# Nanobody mutations against the 3-isopropylmalate dehydratase small subunit

The target was the 3-isopropylmalate dehydratase small subunit from Mycobacteriales.

Target sequence: MQKVTSHRGTAIALTQSNIDTDQIIPARHCLTTKRSGFAPHLFSRWRLDPNFALNDPNRSEATVLVGGANFGTGSSREHAVWALQDWGFAVVIAPSFGDIFYTNCGRAGLLPIRLAPDSHAQLVDDVLNDPQLQIQVDLLEYSVEWSGRREPLLIDADLRRRFIEGLDDIDLTLAYDQVIADFEKKHARIPMTRK

Starting nanobody, numbered sequentially along the chain: EVQLQESGGGLVQAGGSLRLSCAASGRGVRSLVIGWFRQAPGKEREFVAEIQMSDGSTYYADSVKGRFTISRDNAKNTVYLQMNSLKPEDTAVYYCAARRAFRRSYDYWGQGTQVTVSS

This is the structural model for those sequences.
């Protein structure tokens, strides 16, 4: 199977800073063990407003979410990432991310990329002005392109490698979490208590 | 939710051609990689080909390269598998499947369509 290293799509912009994981998906919807079926719960409180951006029929095919600074802050549940994916997003572009949300994006295969603040502001303006604006994201070229602009794509090297190599996210995520947890338990407890 | 419906299966003589279709519906079809798998009786499911809906890039299993062509029509959210120079070994149930662009696991599956290649 091919390694996906680029994506092209239209976007929805959510410009508020500090959108937290409870705003993305309320905690009461995180009690199921199912991996899918979270799209109805995505931003469910904000979607009650018919003018909320996800309710815009002109953006119903969007696959890129342009978020504000510190996107995905707060208590971090993988369900927030899963809800975004189930809605149809492949990429989230923001100036910055909550640390655990950013890690969970890598595990689930939702591409989290940063733009410098000035580039991000221009992208938000252009998205708001054109629902059909095509955005090209390219991990090999380290670029985000729209309206003839080409801006640097910012992403941590380890995370970029994970996306380029196409690591399977559900089974690998569970195995990887167990290995990290076992390492952390062994490292943190044994040496400190014996010395 | 993403749904996939295959069509175009049937009986064909060896050396013949057949075209399969997969109609996709649901949210964010443009973020999908859509592909074909096949399963012969008593065998494991086998990857055949896939296409990235966002840019049209394709990938093929070695066993079908040069004989099969995958394509898309984004206006119809439909993927096609053109199968040429068919062999009896191509006899299988063919499944359309889809994954989000950066996932490796195929999460969405069609019901399958039978392809039978007679000698």
């Amino acid at each position: 199977m091919q390694k996906v290293t680029s994506h092209r799509g239209t976007a929805i912009a959510l410009t508020q800073s500090n959108i937290d994981t409870d705003q993305i998906i309320p905690a009461r919807h995180c009690l199921t063990t199912k991996r899918s079926g979270f799209a109805p719960h995505l931003f469910s409180r904000w979607r009650l407003d018919p003018n909320f951006a996800l309710n815009d029929p002109n953006r119903s095919e969007a696959t890129v979410l342009v978020g504000g600074a510190n996107f995905g802050t707060g208590s971090s549940r993988e369900h927030a990432v899963w809800a975004l994916q189930d809605w149809g997003f492949a990429v989230v572009i923001a100036p910055s991310f909550g640390d655990i949300f950013y890690t969970n994006c890598g595990r689930a295969g939702l591409l989290p990329i940063r733009l410098a603040p000035d580039s991000h502001a221009q992208l938000v303006d252009d998205v708001l002005n054109d629902p059909q604006l095509q955005i090209q994201v390219d991990l090999l070229e380290y670029s985000v392109e729209w309206s003839g602009r080409r801006e640097p794509l910012l992403i941590d090297a380890d995370l970029r490698r994970r996306f380029i190599e196409g690591l399977d996210d559900i089974d690998l995520t569970l195995a990887y979490d167990q290995v990290i947890a076992d390492f952390e338990k062994k490292h943190a407890r044994i040496p400190m208590t014996r010395k | 939710e993403v749904q996939l419906q295959e069509s175009g299966g049937g009986l064909v003589q060896a050396g013949g051609s057949l075209r399969l279709s997969c109609a996709a519906s649901g949210r964010g079809v443009r973020s999908l990689v859509i592909g074909w798998f096949r399963q012969a009786p008593g065998k494991e499911r086998e990857f055949v080909a896939e296409i990235q809906m966002s840019d049209g890039s394709t990938y093929y299993a070695d066993s079908v390269k040069g004989r099969f062509t995958i394509s898309r029509d984004n206006a119809k959210n439909t993927v096609y598998l053109q199968m040429n120079s068919l062999k009896p070994e191509d006899t299988a149930v063919y499944y359309c499947a889809a994954r989000r662009a950066f996932r490796r696991s195929y999460d969405y599956w069609g019901q399958g369509t039978q392809v039978t290649v007679s000698s």

All structures and effects described here were computed, and none was confirmed by experiment.

## T58I

Thr58 in the binder's CDR2, which only grazed target Gln2, was changed to isoleucine. The modelled interaction got stronger, and this candidate became the working design.

Ile58 was just as peripheral. Next door, binder Ser57 gained a backbone hydrogen bond to target Gln2, while binder Arg30 lost its salt bridge to target Glu61. The benefit may have been indirect, through a small adjustment of the CDR2 backbone.

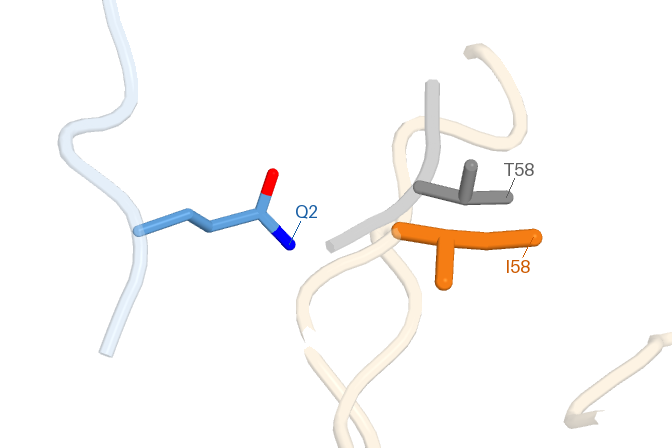
T58I beside target Gln2, with the old side chain gray, the new one orange and the target blue. The close-ups each come from a single predicted structure, whose polar contacts are dashed; the text goes by what most predictions agree on, which may be fewer bonds.

## R104N

Asparagine replaced CDR3 Arg104, which lay against target Gly166 and hydrogen-bonded to its backbone. The result was a predicted gain, and the mutation was kept.

Asn104 retained those contacts, added a hydrogen bond to the backbone of target Glu165 and paired its own backbone with that of Gly166. A short amide probably suited this exposed main chain better than a long, flexible arginine. Elsewhere, binder Arg100 and Phe102 came away from target Gly88 and Ala90, respectively.

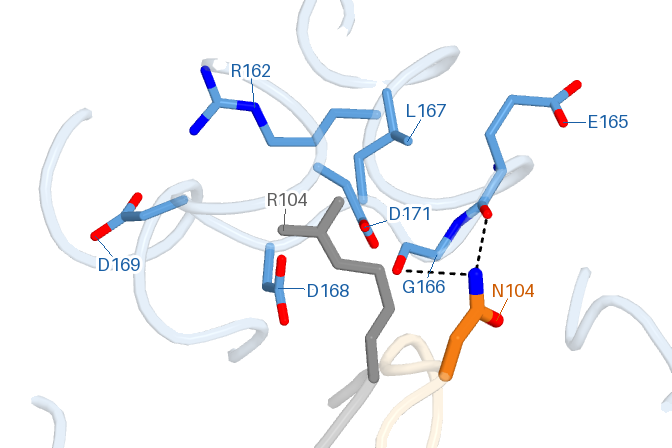
R104N with target Glu165, Gly166 and their neighbours.

## S57N

CDR2 Ser57, linked to target Gln2 by a backbone hydrogen bond, became asparagine. Computed binding stayed about level, so the working design kept serine.

The bond survived, as expected of a main-chain contact. Binder Ser54 and Asp55 picked up contacts around target His7 and Arg8, to no evident advantage.

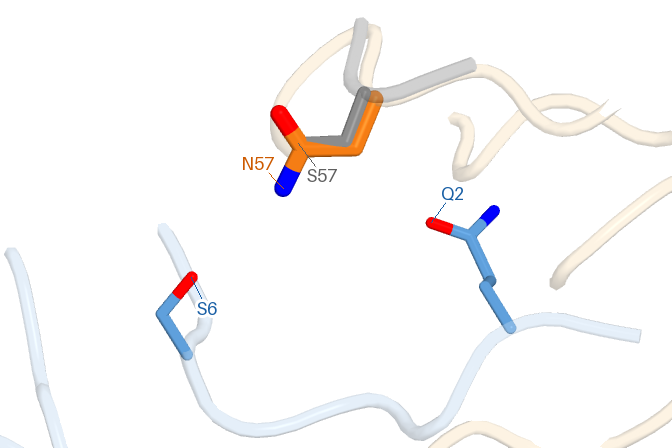
S57N with target Gln2 and Ser6.

## I58N

This candidate put asparagine in place of binder Ile58, which skimmed target Gln2. The modelled interaction was essentially unchanged, and isoleucine stayed.

Asn58 also made little contact, while binder Arg103 moved its hydrogen bonding from the backbone of target Ala108 to that of Gly106 and Arg107. Since a polar residue served about as well, the earlier gain at 58 probably did not come from hydrophobic packing.

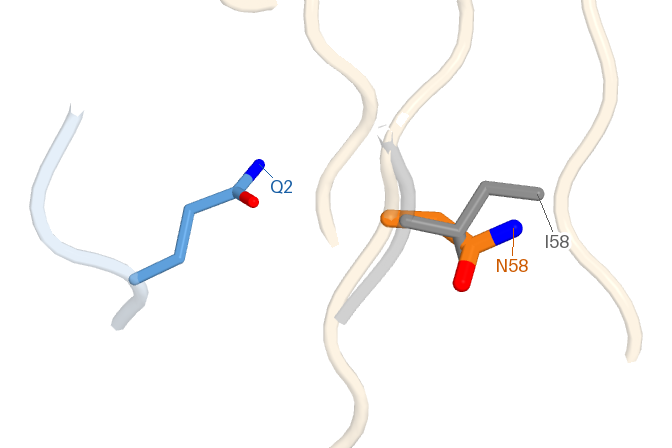
I58N next to target Gln2.

## E50V

CDR2 Glu50 rested against target Met1 and Gln2 and hydrogen-bonded to the Gln2 backbone. Changing it to valine brought a large predicted loss, and the candidate was dropped.

The model could no longer place the binder reliably. Valine is shorter and has no side-chain hydrogen-bond acceptor, so it plausibly removed an anchor for the target's N-terminus.

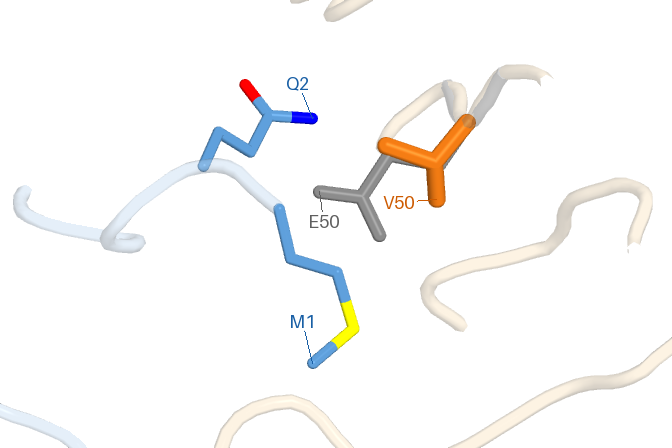
E50V laid onto the earlier design's pose, with target Met1 and Gln2.

## R103K

Lysine was tried at CDR3 Arg103, which touched target Gly109, formed a salt bridge with Asp168 and hydrogen-bonded to the Ala108 backbone. By the model, the candidate was about as likely to bind as the working design, and it was not adopted.

Lys103 only brushed target Ala108, Gly109 and Gly166. The arginine's polar contacts apparently contributed little overall, as can happen when water competes for charged groups.

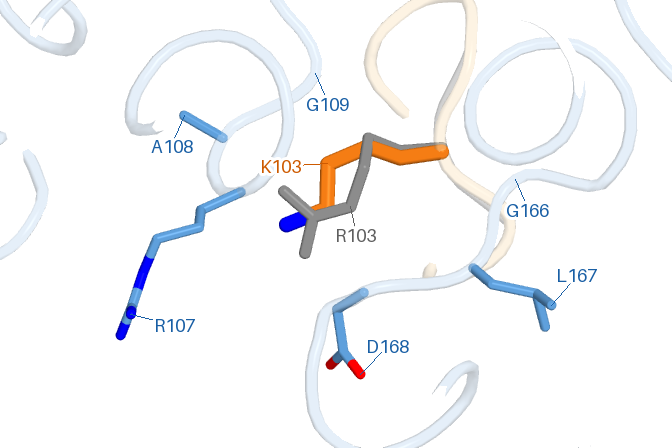
R103K among target Ala108, Gly109, Gly166 and Asp168.

## R30N

In CDR1, Arg30 leaned on target Glu61 and was mutated to asparagine. Computed binding went down sharply, so arginine was retained.

Asn30 made only glancing contact with target His7, Glu61 and Thr63. Binder Phe47, Glu50 and Ser57 also lost contacts with target Met1 or Gln2. Because the Arg30 salt bridge had already gone with T58I, the side chain's reach may have been what steadied the binder.

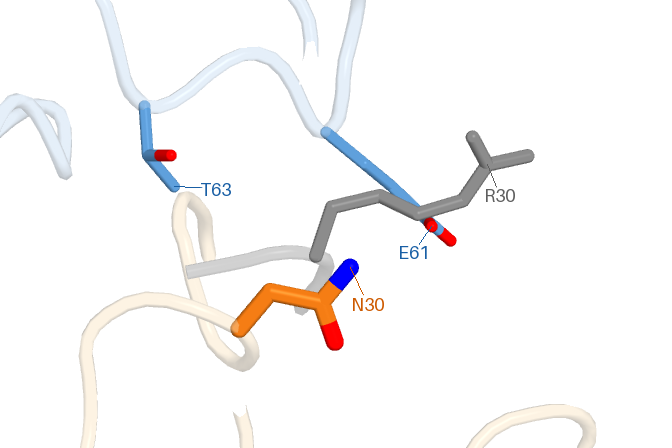
R30N facing target Glu61 and Thr63.

## Q52L

CDR2 Gln52, which contacted target Val4 and hydrogen-bonded to the Ser6 backbone, was swapped for leucine. Neither a clear gain nor a clear loss was predicted, and glutamine remained.

Leu52 still met Val4, but the binder shifted. Hydrogen bonds from its residues 52 and 55 to target Ser6 disappeared, while its Arg100 and Phe102 reached target Gly88 and Thr5. These changes may have offset each other.

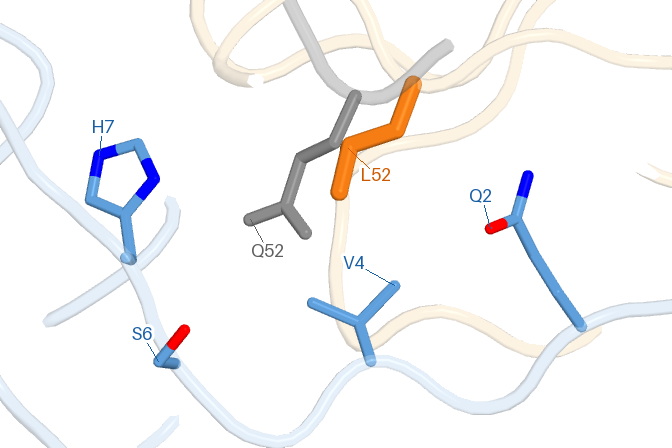
Q52L with target Gln2, Val4, Ser6 and His7.

## I51G

Glycine replaced CDR2 Ile51, a residue in marginal contact with target Gln2. The modelled interaction got much weaker, and the mutation was discarded.

Gly51 had no consistent target contact, but losing so slight a touch hardly explains the result. This position usually faces the nanobody core, so glycine may have loosened the strand carrying binder Glu50 and Gln52.

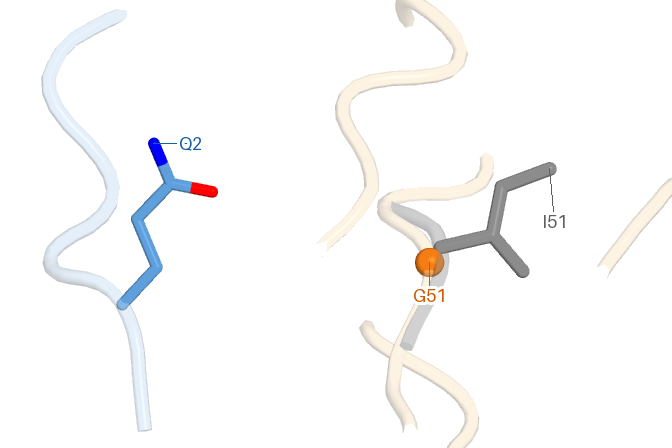
I51G near target Gln2.

## R27N/S54E

CDR1 Arg27, which lay on target Trp87, became asparagine, and CDR2 Ser54, which touched target His7, became glutamate. The pair was predicted to diminish binding greatly and was not carried forward.

No dependable pose emerged. Shortening residue 27 may have cost packing against the tryptophan ring, or glutamate may have fitted poorly at 54, but neither mutation was tested alone.

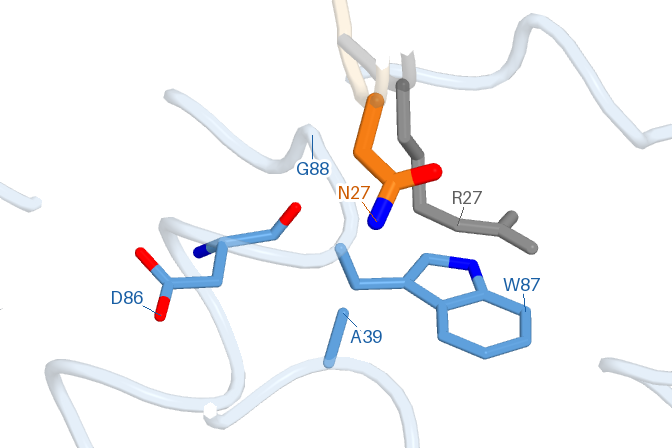
R27N laid onto the earlier design's pose, with target Ala39, Asp86, Trp87 and Gly88.

## G28M

Methionine was introduced at CDR1 Gly28, which lightly touched target Trp87 and Gly88. This candidate was far less likely to bind, by the model, and glycine stayed.

The binder's placement became uncertain. There may have been no room for a side chain, or the loop may have needed a backbone shape that favors glycine.

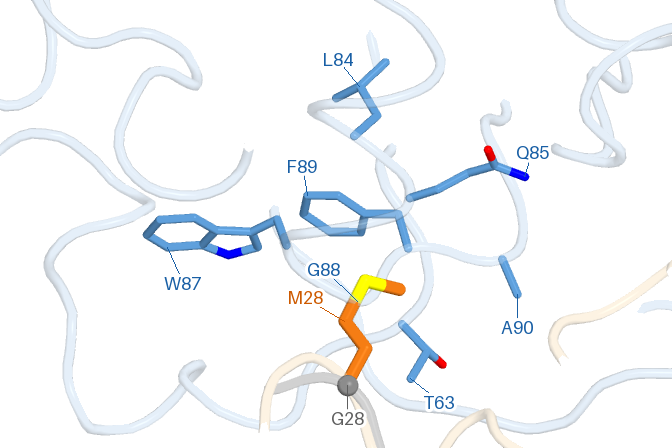
G28M laid onto the earlier design's pose, near target Thr63, Trp87 and Gly88.

## R103V/S105P

In CDR3, valine replaced Arg103, which contacted target Ala108, Gly109 and Asp168, and proline replaced Ser105, which scarcely reached Asp168. Together they were predicted to boost binding, and both entered the working design.

Val103 only grazed the target, whereas Pro105 settled against target Asp168, Asp169 and Leu172. Binder Phe102 and Asn104 gained main-chain hydrogen bonds with the backbone of target Leu167. Closer backbone pairing probably outweighed the lost salt bridge, though this candidate alone could not show which mutation was responsible.

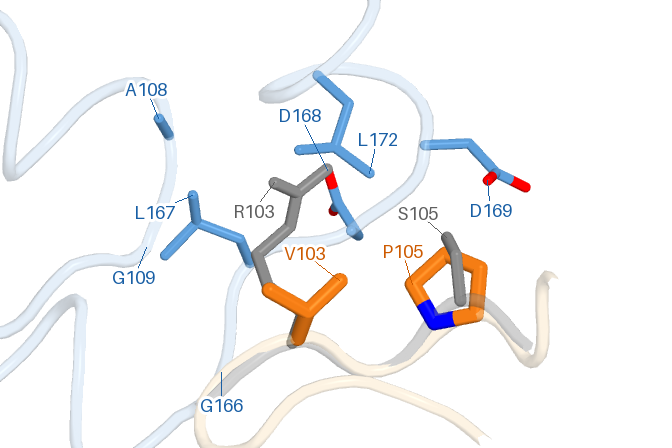
R103V/S105P with target Ala108, Gly109, Leu167, Asp168, Asp169 and Leu172.

## P105I

Binder Pro105, seated against target Asp168, Asp169 and Leu172, was exchanged for isoleucine. Computed binding held steady, and proline was kept.

Ile105 covered the same residues, and binder Arg99 gained contact with target Met1. The rigid proline ring therefore seemed dispensable.

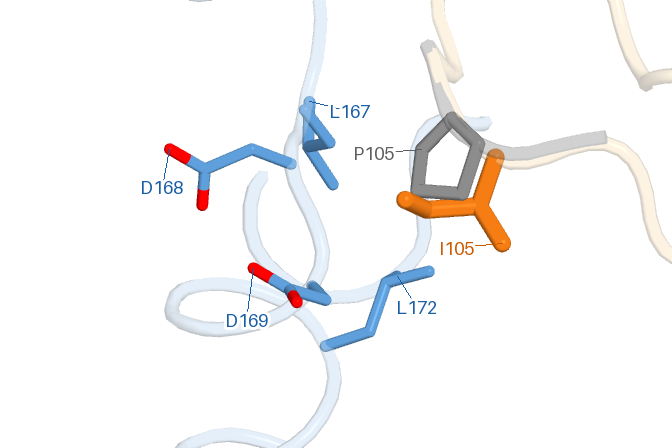
P105I beside target Leu167, Asp168, Asp169 and Leu172.

## P105S

Binder Pro105, on that same target patch, was returned to serine. The modelled interaction changed little, leaving the working design as it was.

Ser105 traded the packing for a hydrogen bond to target Asp169. This candidate amounted to R103V without S105P, which points to valine as the main source of the pair's predicted gain. Its branched side chain may favor an extended backbone more than arginine or lysine does.

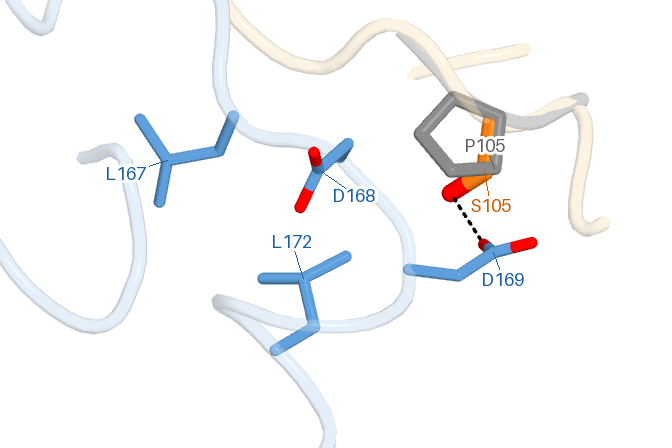
P105S with target Asp168, Asp169 and Leu172.

## S54H/V103M

Histidine replaced CDR2 Ser54, which touched target His7 and Arg8 and hydrogen-bonded to the Arg8 backbone. Methionine replaced CDR3 Val103, which brushed target Ala108, Gly109, Leu167 and Leu172. Computed binding went down steeply, and neither mutation was kept.

His54 still touched target His7 and bonded to the Ser6 and Arg8 backbones, while Met103 pressed against target Gly109, Arg162, Phe163 and Gly166. However, binder Arg30 left target Glu61, and binder Gln52 and Asp55 lost their bonds to target Ser6. The added bulk may have disturbed the wider fit, but the two mutations' effects could not be separated.

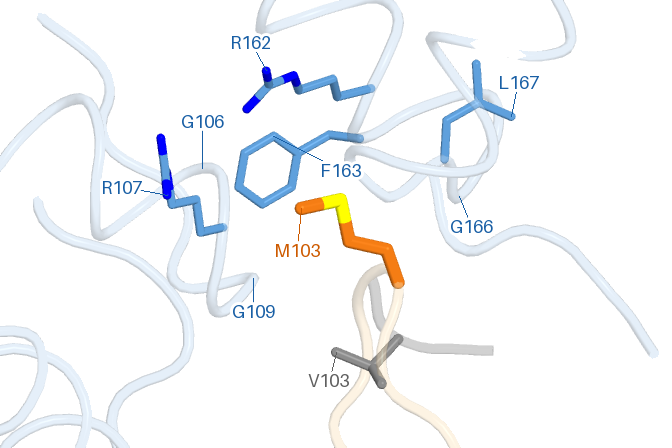
V103M among target Gly109, Arg162, Phe163 and Gly166.

## T58I/R103V/R104N/S105P

The best design carried these four mutations. Its modelled interaction was much stronger than the starting nanobody's, and its interface was predicted with confidence.

Final sequence: EVQLQESGGGLVQAGGSLRLSCAASGRGVRSLVIGWFRQAPGKEREFVAEIQMSDGSIYYADSVKGRFTISRDNAKNTVYLQMNSLKPEDTAVYYCAARRAFVNPYDYWGQGTQVTVSS

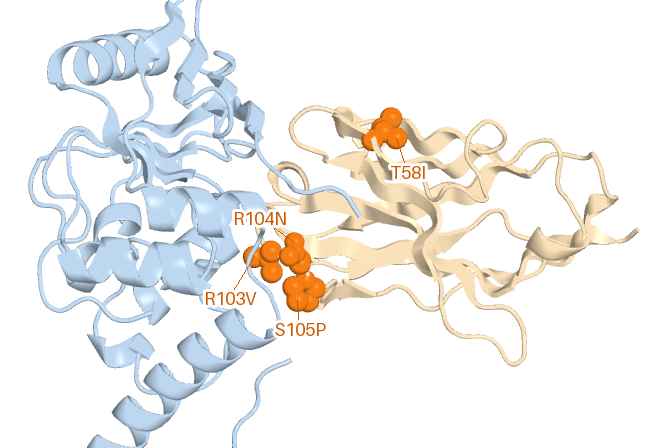
The final complex, with the target pale blue, the binder pale orange and the side chains that differ from the start as orange spheres.

The predictions favored a binder that held both the target's N-terminal segment and its backbone from Glu165 to Leu167. At the N-terminal site, they favored a hydrogen-bond acceptor at binder position 50, with glutamate far ahead of valine. The binder's aromatic Phe47, Tyr59 and Tyr106 gathered around target Met1, and its Phe102 lay on target Val4, Leu111 and Phe163, although none of these aromatics was varied.

At the second site, the model preferred a compact valine at binder position 103 and a short amide at 104. In CDR1, it favored a long arginine at 30 and glycine at 28. Binder positions 52, 57 and 105 tolerated the alternatives tried, and 58 did about equally well with isoleucine or asparagine.

The predictions argued against shortening binder Arg30 or Glu50, removing the Ile51 side chain or adding bulk at Gly28. Larger residues at 54 also merit caution, though both were tried only alongside another mutation.